Engineer: What surface does this minibinder cover on the DUF3471 domain-containing protein from Brevibacillus choshinensis?

The target sequence, possibly a single domain, is: MSVTGVYEHQCYGTITISYIDGQLSMRYNGLVFVLKPMADSRFLATLDESYTLQFPISFQTNHEGMIVSLSAPFEPGEGAKPLVFTRKEMNSLPKWSDGHDG

The starting binder is: SKLKELRKLLEELKNVKGLPKEYKDDTQQLINQIDKIIENDGPSHIIKVLIRYFVKKVEKEIDDPEIRKILEKIKKLAQ

Computed backbone of the complex, before any changes:
Amino acid sequence: MSVTGVYEHQCYGTITISYIDGQLSMRYNGLVFVLKPMADSRFLATLDESYTLQFPISFQTNHEGMIVSLSAPFEPGEGAKPLVFTRKEMNSLPKWSDGHDG
Amino acid sequence: SKLKELRKLLEELKNVKGLPKEYKDDTQQLINQIDKIIENDGPSHIIKVLIRYFVKKVEKEIDDPEIRKILEKIKKLAQ
């Protein structure tokens, strides 16, 4: 099961999950976070130089076991909802056009 | 508002001739997100955090007095 791909939020932009030099990473707004698994199947996103910026993120699957979204608790505070970024098609795959040979 | 002032300062930063293309693009991306947050009256904590760490990155890599002056203003607002 691969978590790599592009995840979008209509308001908060785009998160890209990919391997950089063999390390699972999250790119968001020009910053690169290292992703490491947590005991409870979440991932801890840590900014490369510092442990002072960390977010536990999670991926959601549909009934077929396909990863469809990523949740990030970017807003602190009691009762704050995580932001949900919806997975786009695989970022390295070409898209089919409406008209073949067009 | 503080978000609108941050947007204005990021526009100034983007337009400095000494700012490398990569950072101009990153700055534009932050501006676009600020616009969407304002349009949707959304919470702004994460964008201020991202701006603070972006400023640290630019300060570390770019030694330009005009850029530094703008970055100091951004730092004060993004706290």
């Amino acid at each position: 099961m691969s978590v790599t791909g592009v995840y979008e939020h209509q308001c908060y932009g785009t998160i890209t999950i990919s391997y950089i030099d063999g390390q699972l990473s999250m790119r968001y707004n020009g910053l690169v976070f290292v992703l490491k698994p947590m005991a409870d199947s979440r991932f801890l996103a840590t900014l490369d130089e510092s442990y002072t910026l960390q977010f536990p993120i999670s991926f959601q699957t549909n009934h077929e076991g396909m990863i469809v979204s990523l949740s990030a608790p970017f807003e602190p505070g009691e009762g704050a909802k995580p932001l949900v970024f919806t997975r786009k098609e695989m970022n390295s795959l070409p898209k089919w056009s409406d008209g073949h040979d067009g | 508002s503080k978000l609108k002032e941050l947007r204005k300062l990021l526009e100034e930063l983007k337009n400095v001739k000494g700012l490398p293309k990569e950072y101009k693009d990153d700055t534009q991306q932050l501006i676009n997100q600020i616009d969407k947050i304002i349009e949707n009256d959304g919470p702004s904590h994460i964008i201020k955090v991202l701006i603070r760490y972006f400023v640290k990155k630019v300060e570390k890599e770019i030694d330009d007095p005009e850029i530094r002056k703008i970055l100091e203003k951004i730092k004060k607002l993004a706290q």

Analyst: It covers a largely hydrophobic patch of strands and loops. Binder helix 2 lies against target C11, Y12 and N29, while helix 3 crosses target Y28, L31, L47, L53, F55 and F74. All structures and outcomes here are computed, with no binding measurements behind them.

Engineer: What happens with I37W in helix 2 and Y53T in helix 3 together?

Analyst: Predicted binding is far weaker. The isoleucine rests on target C11 and Y12, and the tyrosine covers target L31, L47 and L53 while hydrogen-bonding to T52. The new design cannot be placed reliably, and neither replacement can be blamed alone.

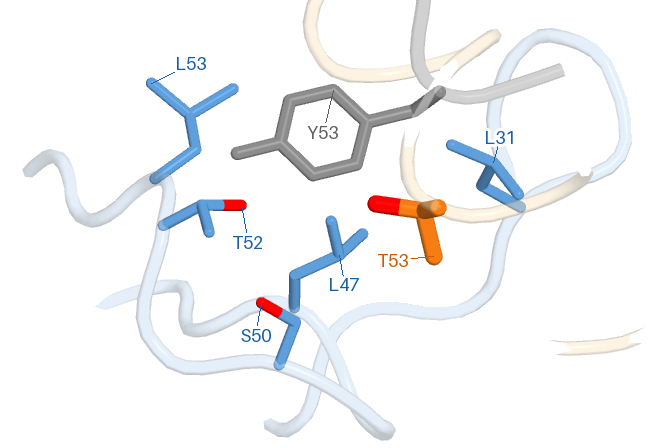
Y53T near target L31, L47, T52 and L53, with the old side chain gray, the new one orange and target residues blue. Dashes in these pictures mark polar contacts in a single prediction; the discussion ignores those that don't recur across predictions.

Engineer: And K60R, in helix 3?

Analyst: Predicted affinity is about the same. The lysine's salt bridge to target E49 goes and arginine finds no lasting contact, so that bridge seems dispensable. The starting design remains the current lead.

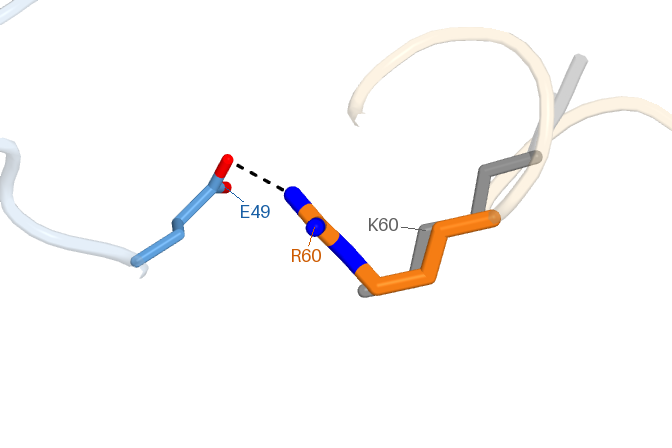
K60R beside target E49.

Engineer: What about P43D, in the loop between those helices?

Analyst: Computed binding goes down. Proline touches target E75 and makes a backbone hydrogen bond to Y12, whereas aspartate meets only target P76. Binder I37 and I46 also lose packing, suggesting that proline's rigidity positions its neighbours.

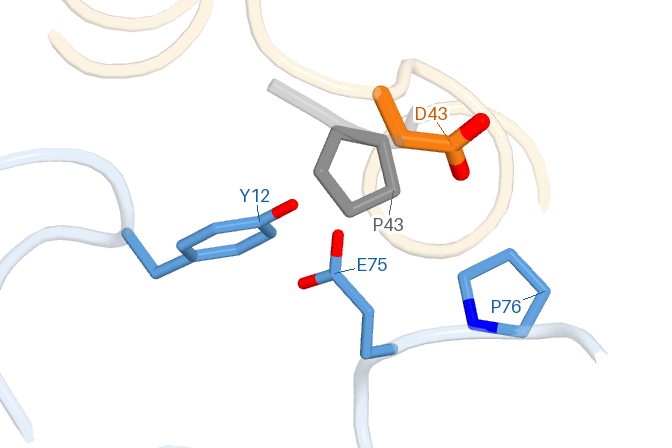
P43D with target Y12, E75 and P76.

Engineer: How does Q33H fare in helix 2?

Analyst: It is expected to hurt. Histidine keeps glutamine's packing on target Y12 and hydrogen bond to N29, and adds contacts including target Y28 and the Y12 backbone. However, binder I37 and P43 lose interactions with target Y12, so fitting the ring may disturb them.

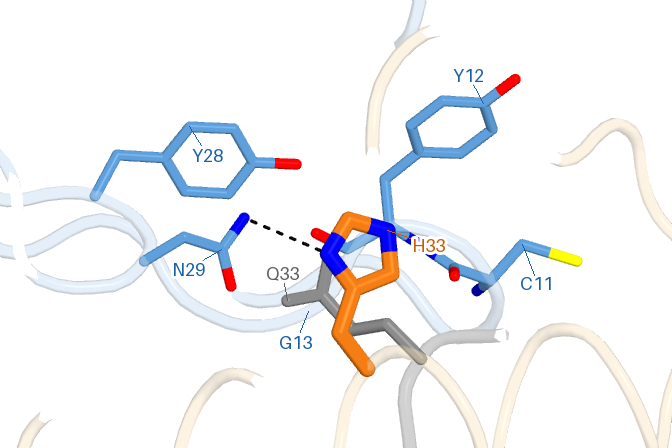
Q33H among target Y12, Y28 and N29.

Engineer: And K36H, a turn further along?

Analyst: Predicted affinity is much lower. Lysine lies against target C11, but with histidine the binder has no dependable placement, so there are no new contacts to explain the drop.

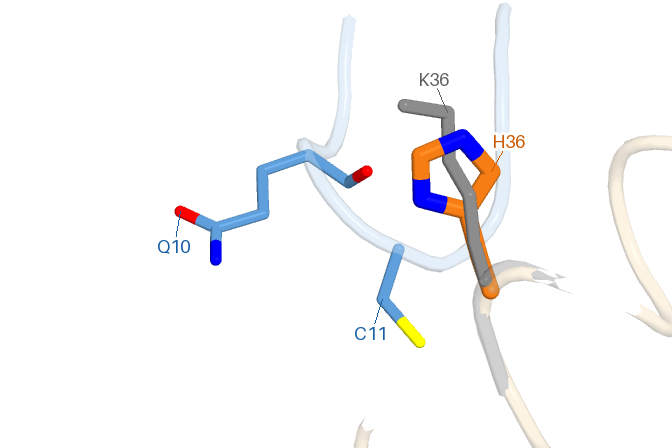
K36H laid onto the earlier design's pose, near target Q10 and C11.

Engineer: What does V55A do in helix 3?

Analyst: Computed binding goes up, making this the current lead. Neither valine nor alanine steadily touches the target, but binder D26 now meets target G30, and binder Q33 hydrogen-bonds to the target's Y12 backbone. The smaller side chain may let the helices settle differently.

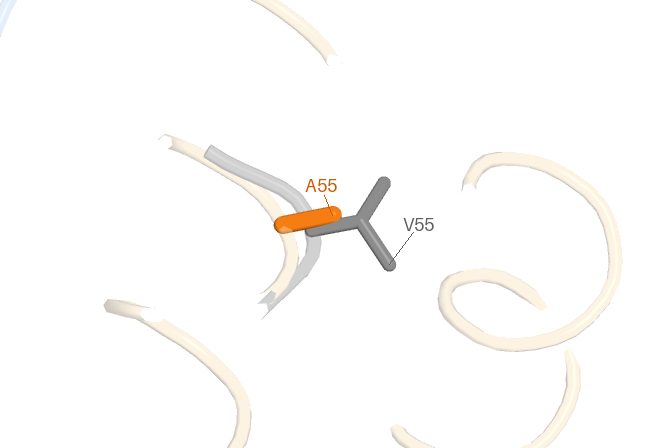
V55A, with no target residue near enough to draw.

Engineer: On that background, what about I46L in helix 3?

Analyst: Predicted binding is much weaker. Isoleucine sits among target Y12, F55 and F74, with a backbone hydrogen bond to E75. Leucine trades target F55 for Y28 and L83, and binder positions 45 and 46 both lose their bonds to target E75. Shape apparently matters here beyond hydrophobicity.

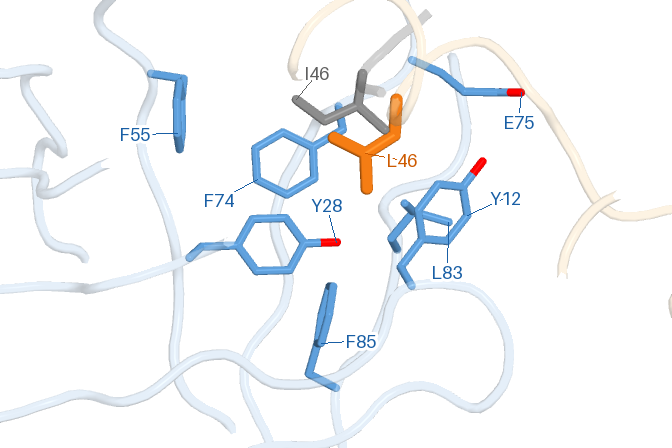
I46L among target Y12, Y28, F55, F74, E75 and L83.

Engineer: And I46T?

Analyst: Computed binding falls sharply. Threonine holds none of isoleucine's contacts, and binder Q33 and K36 lose interactions too. It is probably too small and polar for this aromatic pocket.

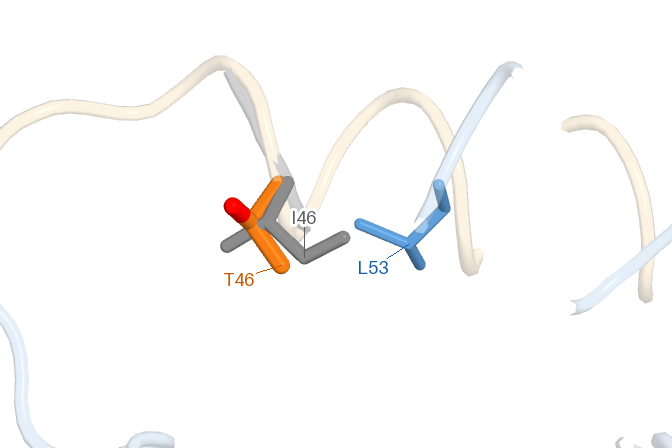
I46T near target L53, with the old binder laid onto the new pose.

Engineer: What comes of K57E in helix 3?

Analyst: Predicted affinity is lower. Lysine donates a hydrogen bond to the backbone of target G30, while glutamate only grazes target L31. Binder D26 and Q33 also lose contacts. A negative charge may be unwelcome near backbone carbonyls and target E49.

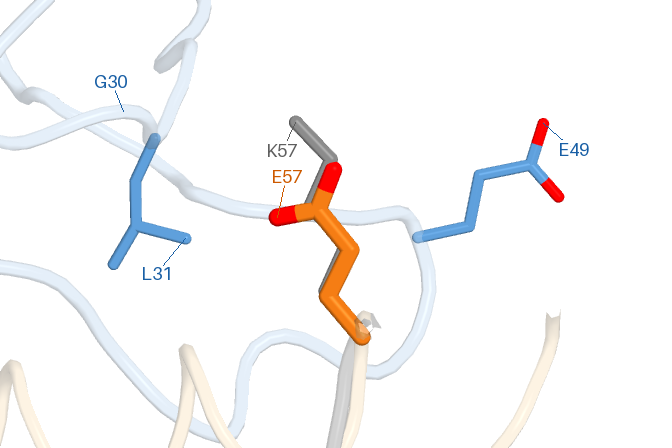
K57E with target G30, L31 and E49.

Engineer: How about Y53L?

Analyst: It is expected to hurt badly. The leucine touches target L31 and L47 but gives up tyrosine's packing on target L53 and hydrogen bond to T52. Binder I46 also loses target F55 and E75, so the disturbance seems to spread along the helix.

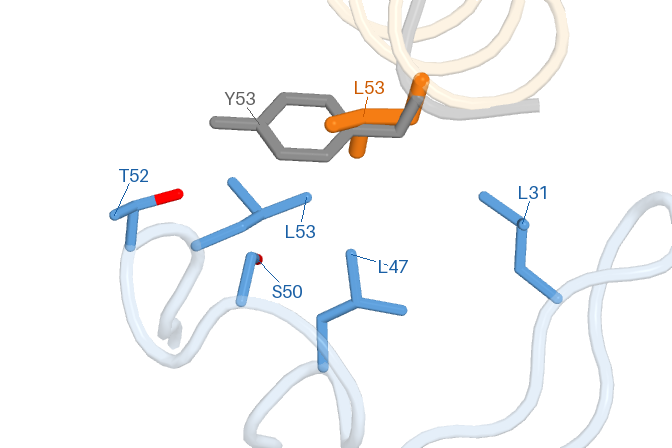
Y53L beside target L31, L47, T52 and L53.

Engineer: Back in helix 2, what does Q33M give?

Analyst: Predicted binding is stronger, and Q33M joins V55A in the current lead. Glutamine's hydrogen bonds to target Y12, Y28 and N29 give way to methionine packing against the two tyrosines. A flexible nonpolar chain may suit those rings better than either glutamine or histidine.

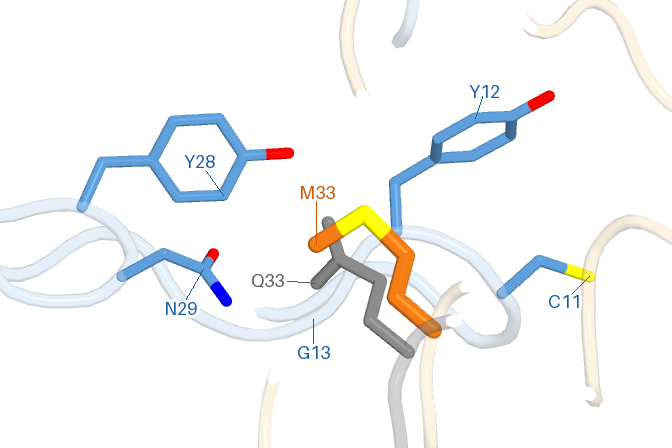
Q33M among target Y12, Y28 and N29.

Engineer: And K36Y?

Analyst: Computed binding goes down steeply. As with histidine, replacing the lysine that lies on target C11 leaves the binder without a trustworthy position. Both results suggest this spot accommodates a slender chain better than a ring.

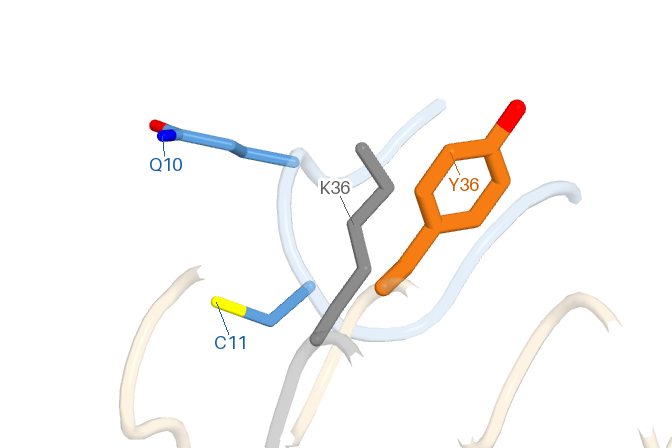
K36Y near target Q10 and C11.

Engineer: What about Y53I?

Analyst: Predicted affinity is lower. Isoleucine retains packing on target L31, L47 and L53 but cannot hydrogen-bond to T52, and binder K57 loses its bond to target G30. Tyrosine's reach and hydroxyl probably supply something that neither isoleucine nor leucine can.

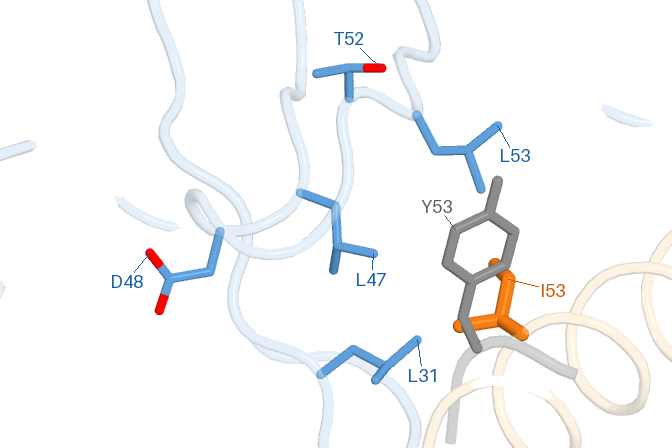
Y53I with target L31, L47, T52 and L53.

Engineer: How does K57M compare?

Analyst: Predicted binding is essentially unchanged, and the current lead keeps lysine. Methionine only brushes target G30, without the backbone hydrogen bond. That bond therefore looks optional, which points to charge as glutamate's problem.

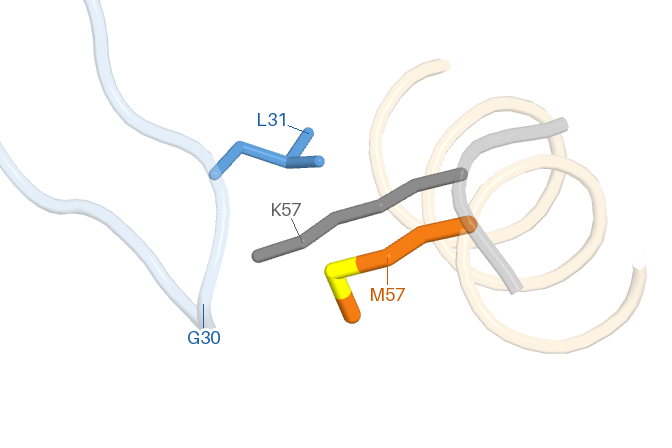
K57M beside target G30 and L31.

Engineer: What about H45F with V49K, both in helix 3?

Analyst: The pair is expected to hurt. Phenylalanine keeps the backbone bond to target E75 and contact with P76, adding packing on E75. Lysine, like valine, touches target L53. The contacts don't explain the decline; a charge beside leucine could be costly, but neither replacement is isolated.

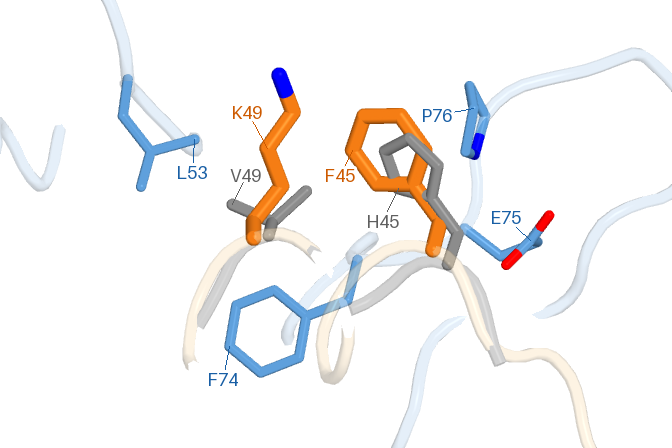
H45F and V49K with target L53, F74, E75 and P76.

Engineer: And Q29E in helix 2 with G42R in the loop?

Analyst: Predicted affinity is higher, so both enter the current lead. Binder position 29 only skims target N29 before and after. Glycine scarcely reaches target Y12, whereas arginine lies against both C11 and Y12. That added packing is a plausible contributor, though the credit belongs to the pair.

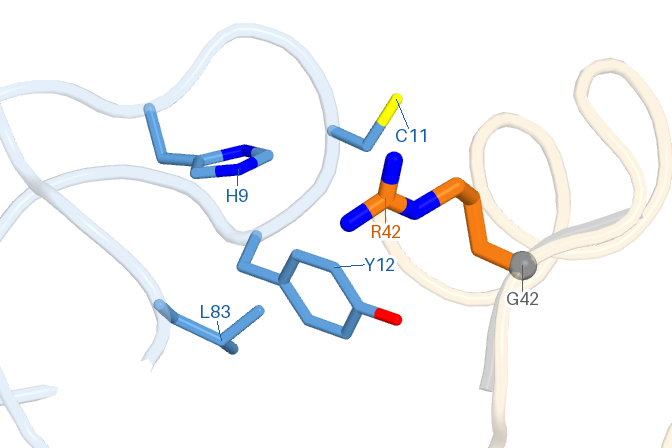
G42R near target H9, C11, Y12 and L83.

Engineer: What does L30Y do in helix 2?

Analyst: Computed binding stays about level, so leucine stays. Tyrosine keeps the packing on target N29 and adds a hydrogen bond to its backbone, while binder L50 shifts from target N29 to L31. These changes may offset one another.

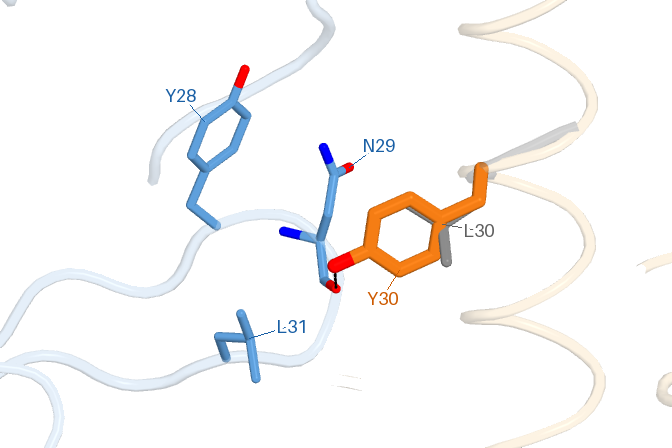
L30Y beside target Y28, N29 and L31.

Engineer: Which design is best overall?

Analyst: The one carrying Q29E, Q33M, G42R and V55A. Its predicted binding is far stronger than the starting design's, and its interface is modelled with confidence.

Its sequence is: SKLKELRKLLEELKNVKGLPKEYKDDTQELINMIDKIIENDRPSHIIKVLIRYFAKKVEKEIDDPEIRKILEKIKKLAQ

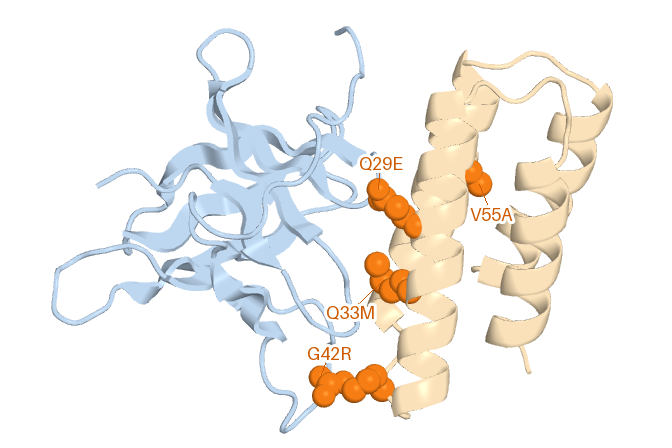
The final complex, with the target pale blue, the binder pale orange and side chains that differ from the start as orange spheres.

Engineer: So what does this target want from a binder?

Analyst: The predictions favor closely fitted packing on its aromatic and leucine patches. On the binder, that means isoleucine at 46 against target Y12, F55 and F74, tyrosine at 53 spanning the target's leucines to T52, and methionine at 33 against target Y12 and Y28. They also favor proline at binder position 43, slender lysine at 36, small alanine at 55, and E29 with R42 as a pair.

They disfavor rings at binder position 36, histidine at 33, aspartate at 43, glutamate at 57, and the combinations I37W with Y53T and H45F with V49K. Even hydrophobic replacements at 46 and 53 are expected to hurt. Positions 30, 57 and 60 allow some variation, and an extra hydrogen bond alone does not ensure higher predicted affinity.